The target is a divalent cation tolerance protein from Thermomonosporaceae.

Target sequence: MAQAYVQVTTTTDSRQEAADLAKSAVAERLAACAQLVGPIASTYWWEGEIETAEEWMVVFKTTADRFDELASLITERHSYDTPEIIATSVVAGSMDYLAWVAEQTEPAGSADEGDEDEDAGGEDDD

Starting nanobody, numbered sequentially like the target: DVQLQASGGGSVQAGGSLRLSCVASQNISNALFVGWYRQVPGSQRERVALILGEIIVYAGSVEGRFTISRDNAKNSIYLQMNNLKPEDSAVYYCRALYTKDYWGQGTQVTVSS

Co-folded model of the target and the binder:
């Protein structure tokens, strides 16, 4: 039952696509946070030449429990035929932050099955 | 195009064991993840076990009783199911995500009291 956390990255040549992926993943509780980084310069060999392209990266903070659904979302929505999807294991992190990641990525059905919290505490956090 | 062939289902009494197998037509070491899922009629398909690199994830209801494994040389994914319970009865599907999402055809597991 140990929580395993992963940081997942994907990269696209469309800022709008990156934003849409980030929003969708958070809205579906597949990631607690999705950070856009860009524009970035991606450099690689292409047909005998070194090429540079402008891209946007999305960095997701999530748990291993949610990775299969997150990877499916990215594969289905990404415009590339072979998108970058890389998961990096989180070997350590601040305890409150990781607890927040786990909380924010609970599937909706499992997160509110009990009606134990009747006053929905945390209303003054707004 | 990838084909996944699931087998090994059947009927057992509670407390029994089964071993499911899934053979892929392509190298499973190229998959982003592989896993086993199950579905009872009228319910959503749920993840039973997942292999993601060196991370293995189990559903809480099967932890300690089921073991997922793979054999890259045989392009096969296995699910060893021990101490089976009636609530484990379902169609079990193997899954592998490459550049596209592929599912096996399913194999029925029936556990009687």
């Amino acid at each position: 039952m140990a929580q395993a956390y992963v940081q997942v990255t994907t990269t696209t040549d469309s800022r709008q696509e990156a934003a849409d992926l980030a929003k969708s993943a958070v809205a579906e509780r597949l990631a607690a946070c999705a950070q856009l980084v860009g524009p970035i310069a991606s450099t690689y060999w292409w047909e005998g030449e070194i090429e540079t392209a402008e891209e946007w990266m999305v960095v997701f903070k999530t748990t291993a429990d949610r990775f299969d659904e997150l990877a499916s979302l990215i594969t289905e929505r990404h415009s590339y035929d072979t998108p970058e999807i890389i998961a990096t294991s989180v070997v350590a992190g601040s305890m409150d932050y990781l607890a927040w990641v786990a909380e924010q990525t609970e599937p909706a059905g499992s997160a509110d099955e009990g009606d134990e919290d009747e006053d929905a505490g945390g209303e003054d956090d707004d | 195009d990838v084909q996944l062939q699931a087998s090994g289902g059947g009927s057992v009494q509670a407390g029994g064991s089964l071993r499911l197998s899934c053979v892929a037509s392509q190298n499973i070491s190229n998959a982003l993840f592989v896993g086993w899922y199950r579905q009872v009629p009228g319910s959503q398909r749920e993840r039973v076990a997942l292999i993601l690199g060196e991370i293995i994830v189990y559903a809480g209801s099967v932890e300690g009783r089921f073991t997922i494994s793979r054999d890259n040389a045989k392009n096969s994914i296995y699910l060893q199911m021990n101490n089976l319970k009636p609530e484990d009865s379902a169609v079990y599907y193997c899954r592998a995500l490459y550049t596209k999402d592929y599912w096996g055809q399913g194999t029925q597991v029936t556990v009687s009291s």

All structures and changes in binding described here are computed, and none has been checked by experiment.

## Variant 1: F33→A

The starting nanobody is the first parent. Its F33, in CDR1, lies against F67 and D68 on a target helix. When binding is examined for the F33→A variant, the prediction is a large loss relative to the parent.

The variant cannot be placed reliably on the target. Alanine removes the whole aromatic ring, which probably leaves a gap beside the target's F67.

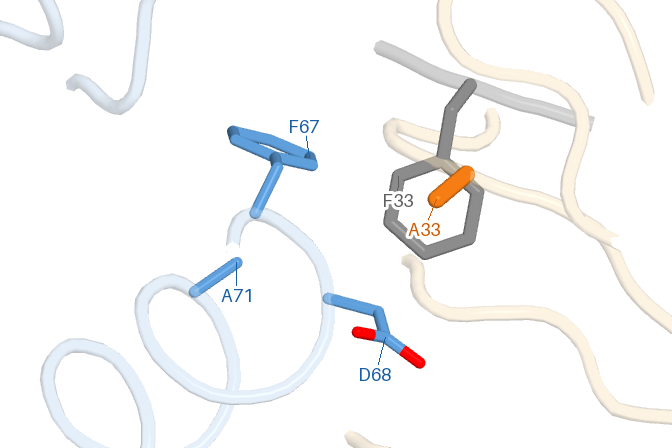
F33→A beside target F67, D68 and A71, with the old side chain in gray, the new one in orange and target residues in blue. Here and below, any dashes link polar atoms that lie close in one sampled model; a bond that most other predictions lack is treated as absent in the text.

## Variant 2: R95→Y

The binder's R95, in CDR3, forms a salt bridge with target D68 and a hydrogen bond to target S72. Were the binder to take on R95→Y, a large loss of binding would be expected.

No dependable binding arrangement emerges. Tyrosine can form hydrogen bonds, but it is uncharged and rigid, and may be unable to reach these polar partners as arginine does.

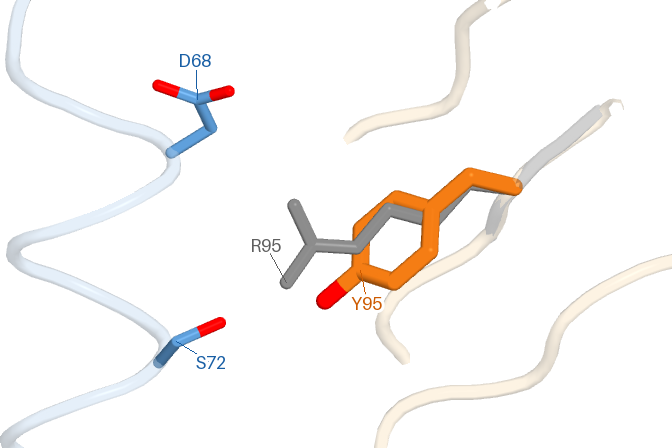
R95→Y near target D68 and S72, with the variant laid onto the parent's pose.

## Variant 3: F33→L

This replacement puts leucine where the binder's F33 meets target F67 and D68. Following F33→L, the modelled complex shows severely impaired binding.

The binder's position on the target is again uncertain. Leucine is hydrophobic and fairly large, so the site seems to need something more specific, perhaps the flat face of a ring.

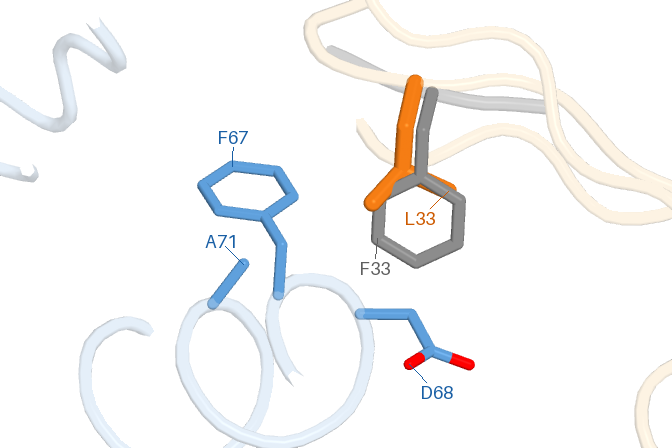
F33→L with target F67, D68 and A71.

## Variant 4: R95→L

Leucine now replaces R95, the binder's link to target D68 and S72. For the R95→L variant, computed binding falls far below the parent's.

There is no trustworthy pose to inspect. Leucine offers neither charge nor hydrogen bonds. Together with the tyrosine result, this suggests a need for arginine's long reach and polar tip, without showing which of its interactions matters most.

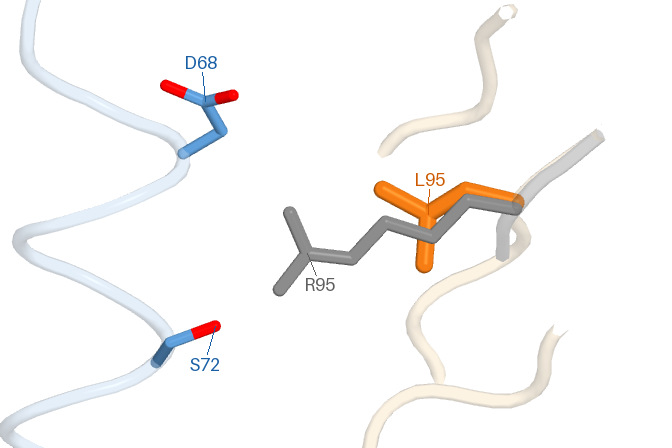
R95→L near target D68 and S72, with the variant superimposed on the parent's pose.

## Variant 5: T99→K

The binder's T99, in CDR3, rests against T82 in a target loop. With T99→K, the binder would be expected to show essentially no change in binding.

K99 only grazes target T75 and D81, and forms no salt bridge with the aspartate. A charge that is merely near an opposite charge probably adds little when water can surround both. The parent keeps T99.

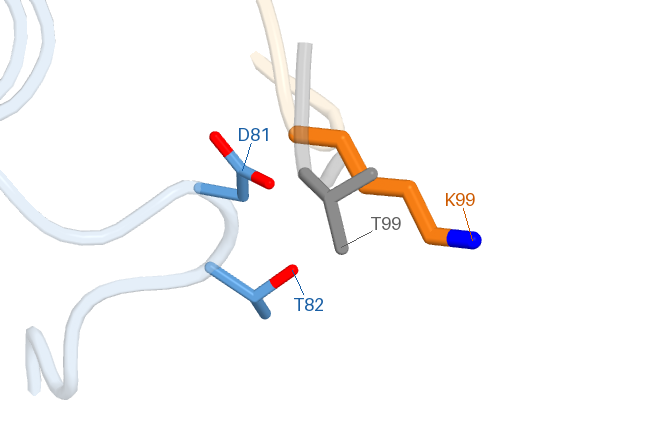
T99→K beside target D81 and T82.

## Variant 6: F33→Y

This replacement adds a hydroxyl to the binder ring that contacts target F67 and D68. After F33→Y, the complex is predicted to be greatly weakened.

Although the ring remains, the variant finds no convincing placement. The fit may be too close for an extra oxygen, or the hydroxyl may be buried without a partner. A replacement that looks conservative on paper can be drastic at an interface.

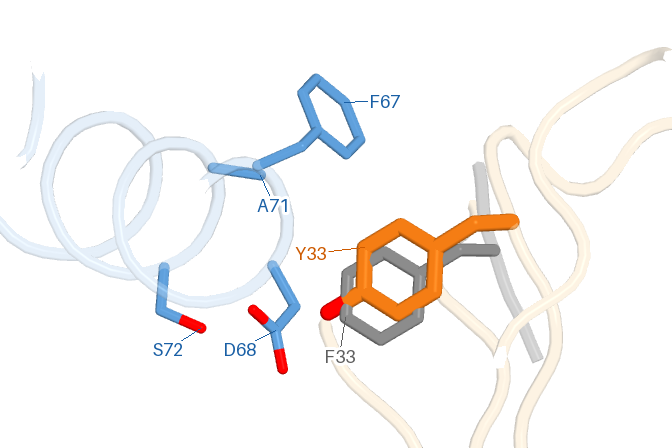
F33→Y with target F67, D68, A71 and S72.

## Variant 7: V57→T

The binder's V57, in CDR2, sits against the target's helical residues A64 and D65. When the V57→T variant is assessed, the predicted result is parity with the parent.

T57 forms a hydrogen bond to target D65 in place of valine's packing. The two side chains have almost the same shape, and the new bond plausibly just offsets the lost packing and the cost of taking a hydroxyl out of water. V57 stays.

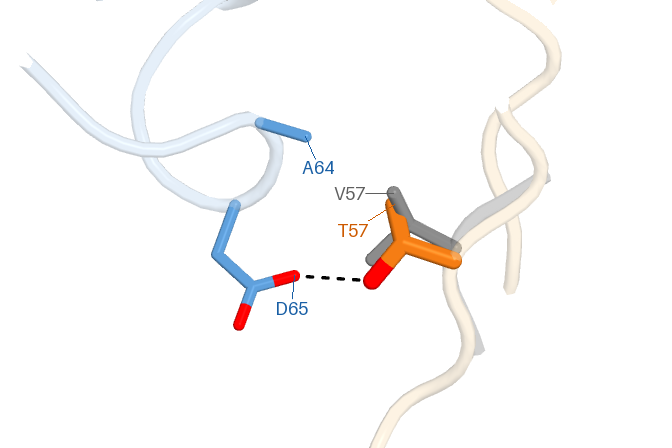
V57→T next to target A64 and D65.

## Variant 8: D101→S

The binder's D101, in CDR3, makes only glancing contact with target S72. Were the binder to carry D101→S, modelled binding would stay about the same.

S101 has no persistent contact with the target, and the salt bridge between binder R95 and target D68 disappears. That bridge therefore seems dispensable, and arginine's value may lie more in its bond to S72 or in supporting the binder's own structure. The replacement is not carried forward.

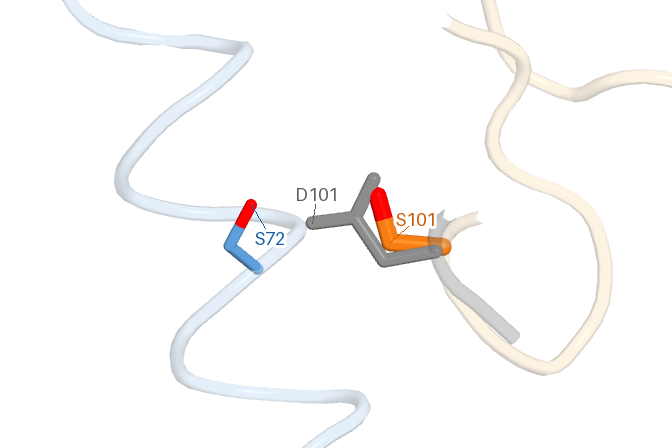
D101→S near target S72.

## Variant 9: L52→E

The binder's L52, in CDR2, leans on target F67. Following L52→E, the complex shows sharply impaired binding in the prediction.

The variant has no well-defined position on the target. Glutamate brings a negative charge to a nonpolar surface, where it would probably have to shed water with nothing to compensate.

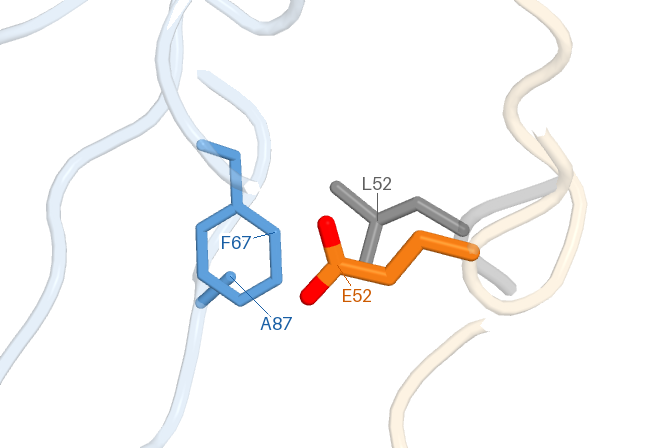
L52→E near target F67 and A87, with the variant overlaid on the parent's pose.

## Variant 10: L97→F

The binder's L97, in CDR3, contacts A71 on a target helix. For the L97→F variant, the computed result is a gain in binding over the parent.

F97 keeps the contact with A71 and extends to target T75, one helical turn along. Alanine's small side chain leaves room above the helix, and the broader ring probably covers this surface more fully than leucine does. This variant becomes the parent.

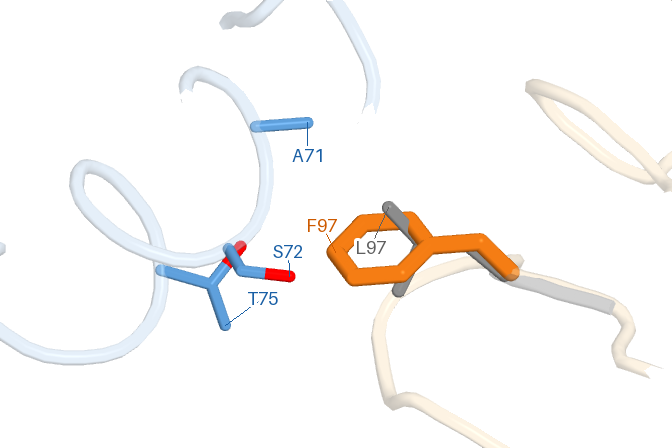
L97→F with target A71, S72 and T75, the old binder being laid onto the new pose.

## Variant 11: V57→Y

In the new parent, binder V57 still touches target A64 and D65. Were it to undergo V57→Y, the predicted result would be a large loss of binding.

Y57 contacts D65 but no longer A64, and the binder's framework residue R47 changes partners. It loses its salt bridge to target D65, gains one to E69 and packs against D68, but also approaches the positively charged target R66. The bulky ring appears to disturb the neighboring charge network.

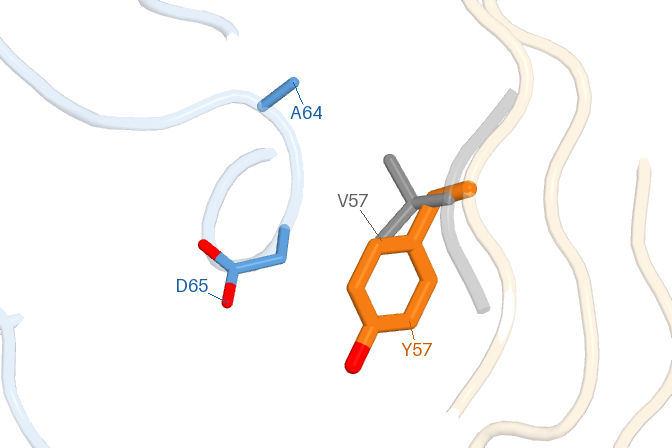
V57→Y beside target A64 and D65.

## Variant 12: V57→M

Methionine now takes the place of binder V57 against target A64 and D65. With V57→M, the modelled complex shows impaired binding.

M57 keeps both contacts. Elsewhere, binder R47 gains packing with target D68 and binder F97 with target I85, while binder E63 loses touch with target M1. These shifts do not clearly explain the loss. Taken together, the replacements at 57 suggest a preference for the compact, branched shape shared by valine and threonine.

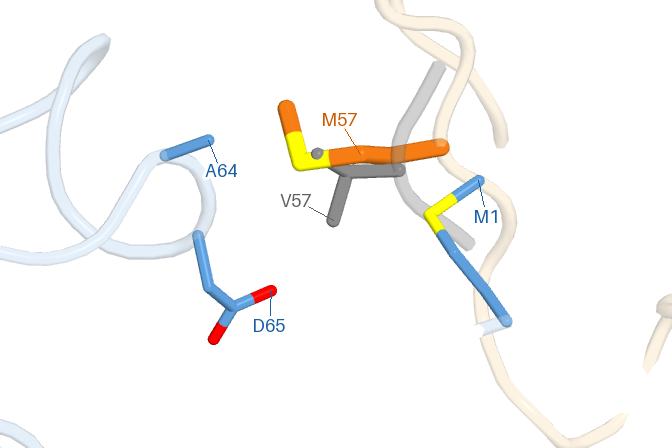
V57→M with target M1, A64 and D65.

## Variant 13: I55→W

The binder's I55, in CDR2, touches target A4 and A64 in the parent. When binding is computed for the I55→W variant, the result is a steep loss.

No reliable complex is obtained. Tryptophan is much larger than isoleucine and may simply not fit, though a single replacement says little about what else this position would accept.

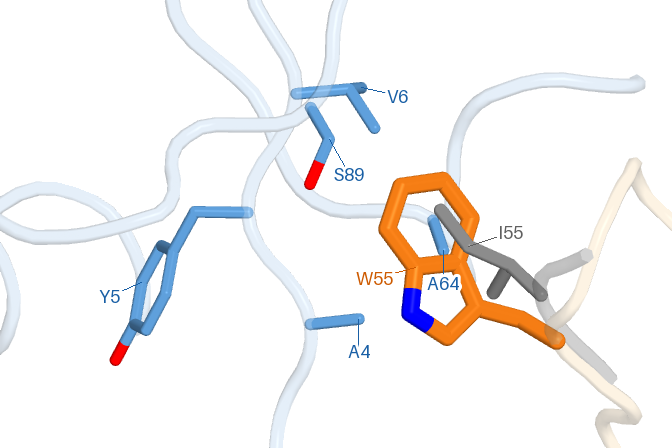
I55→W among target A4, Y5, V6, A64 and S89.

## Variant 14: L32→I

The binder's L32, in CDR1, lies against the target's hydrophobic F67 and I85. If the binder took on L32→I, no real change in binding would be expected.

I32 retains F67 but not I85. Binder T99 picks up target P83, and binder E63 loses target M1. Isoleucine has leucine's size and nonpolar character, which seem to matter more here than the exact branching. The parent keeps L32.

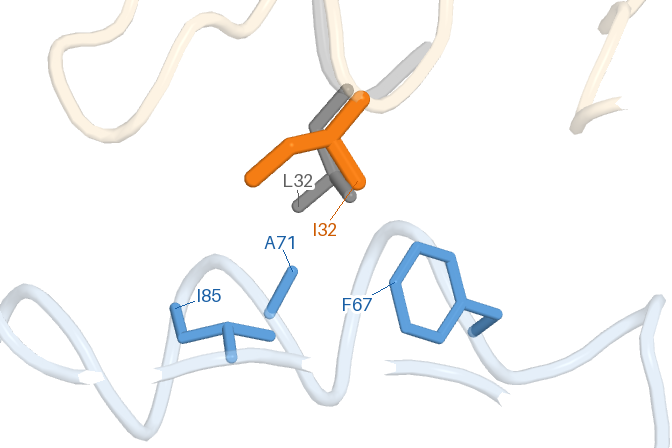
L32→I with target F67, A71 and I85.

## Variant 15: F33→N

Asparagine puts a small polar amide where binder F33 contacts target F67 and D68. Following F33→N, predicted binding is heavily impaired.

The binder again lacks a credible placement. An amide could in principle hydrogen-bond to D68, but nothing suggests that this makes up for the ring. With alanine, leucine and tyrosine faring similarly, the site appears to need both the shape and the nonpolar character of phenylalanine.

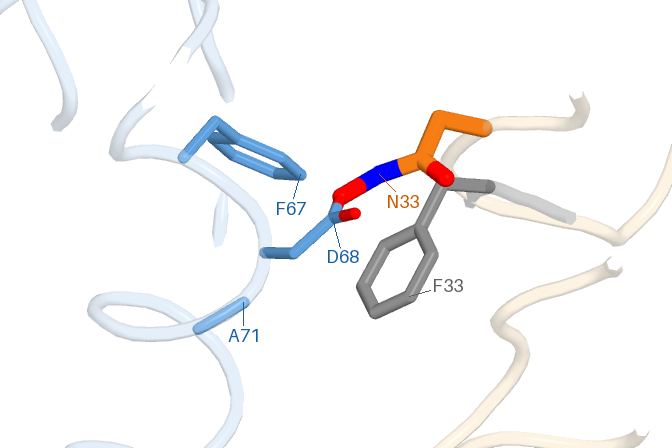
F33→N beside target F67, D68 and A71.

## Variant 16: L32→G

This replacement removes the side chain with which binder L32 reaches target F67 and I85. For the L32→G variant, the prediction is a loss of binding relative to the parent.

G32 makes no lasting contact with the target. Binder F97 now touches target I85, apparently without making up the difference. Since isoleucine is tolerated, the likely cause is lost hydrophobic bulk, and glycine may also loosen the loop.

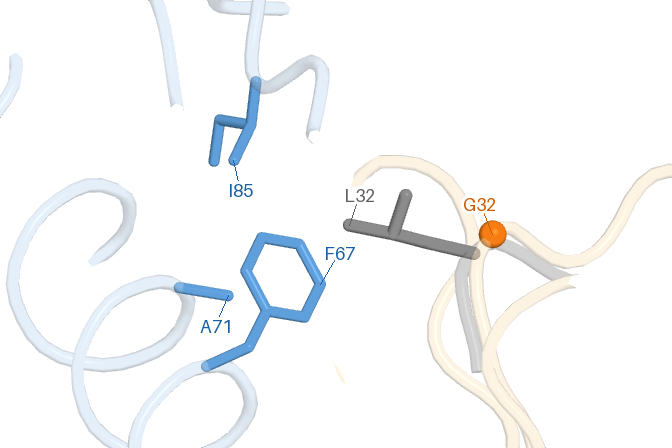
L32→G near target F67, A71 and I85.

## Variant 17: L52→F

Phenylalanine replaces the binder's L52, whose partner is target F67. Were the binder to adopt L52→F, the predicted result would be a large improvement in binding.

F52 keeps F67 and also reaches target A64 and V6, spanning a helix and a strand. The ring probably fills a nonpolar patch that leucine only partly covers, which also fits the poor result with glutamate.

Binder R47 gains packing with target D68. Meanwhile, binder I55 and E63 lose their contacts with target A4 and M1, respectively, and binder R95 loses its salt bridge to D68, again suggesting that this bridge is not essential. This variant becomes the parent and carries both F52 and F97.

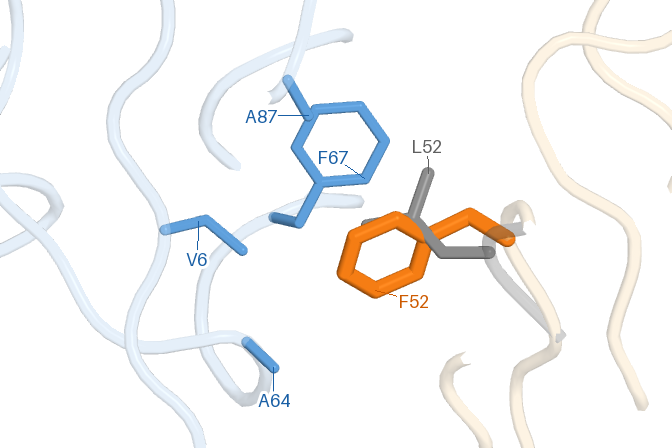
L52→F with target V6, A64, F67 and A87, the old binder being superimposed on the new pose.

## Variant 18: F52→Y

This replacement adds a hydroxyl to binder F52, which lies against target V6, A64 and F67. After F52→Y, the modelled complex shows weaker binding than the parent.

Y52 forms a hydrogen bond to the backbone of target A64 and contacts A64, F67 and A87, but no longer V6. Binder R47 also loses its salt bridge to target D65. The hydroxyl probably shifts the ring, and the new bond seems not to repay what is lost. The parent keeps F52.

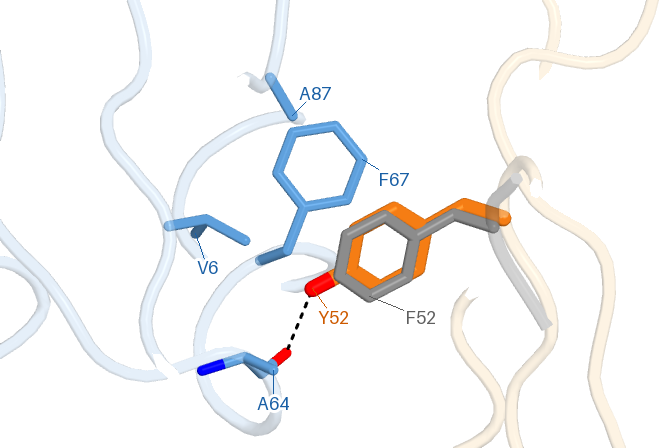
F52→Y with target V6, A64, F67 and A87.

## What the predictions favor

The best design is variant 17, which combines L97→F and L52→F. It is predicted to bind far better than the starting nanobody, with moderate confidence in the modelled interface.

Final sequence: DVQLQASGGGSVQAGGSLRLSCVASQNISNALFVGWYRQVPGSQRERVALIFGEIIVYAGSVEGRFTISRDNAKNSIYLQMNNLKPEDSAVYYCRAFYTKDYWGQGTQVTVSS

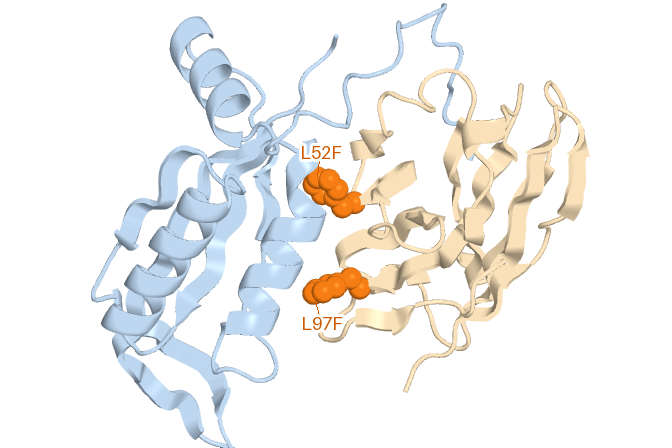
The final complex, with the target in pale blue, the binder in pale orange and the side chains that differ from the start as orange spheres.

The predictions favor a binder that surrounds target F67 with nonpolar side chains and covers the neighboring helical surface. That means phenylalanine at binder position 33, against target F67 and D68; at 52, across V6, A64 and F67; and at 97, along A71, S72 and T75. Binder position 32 suits leucine or isoleucine, and 57 suits a compact valine or threonine.

On the polar side, the predictions favor keeping binder R95, which hydrogen-bonds to target S72. In the final model, binder R47 forms salt bridges with target D65 and D68, while binder Y37 hydrogen-bonds to D68 and L50 rests against it. Those positions are untested by replacement. Binder positions 99 and 101 tolerate the replacements tried, with no predicted gain.

The predictions argue against replacing binder F33 or R95, adding a hydroxyl or negative charge at 52, removing the side chain at 32, and adding bulk at 55 or 57. Larger side chains appear to help where they cover more of the target's surface, whereas a new hydrogen bond does not by itself improve predicted binding.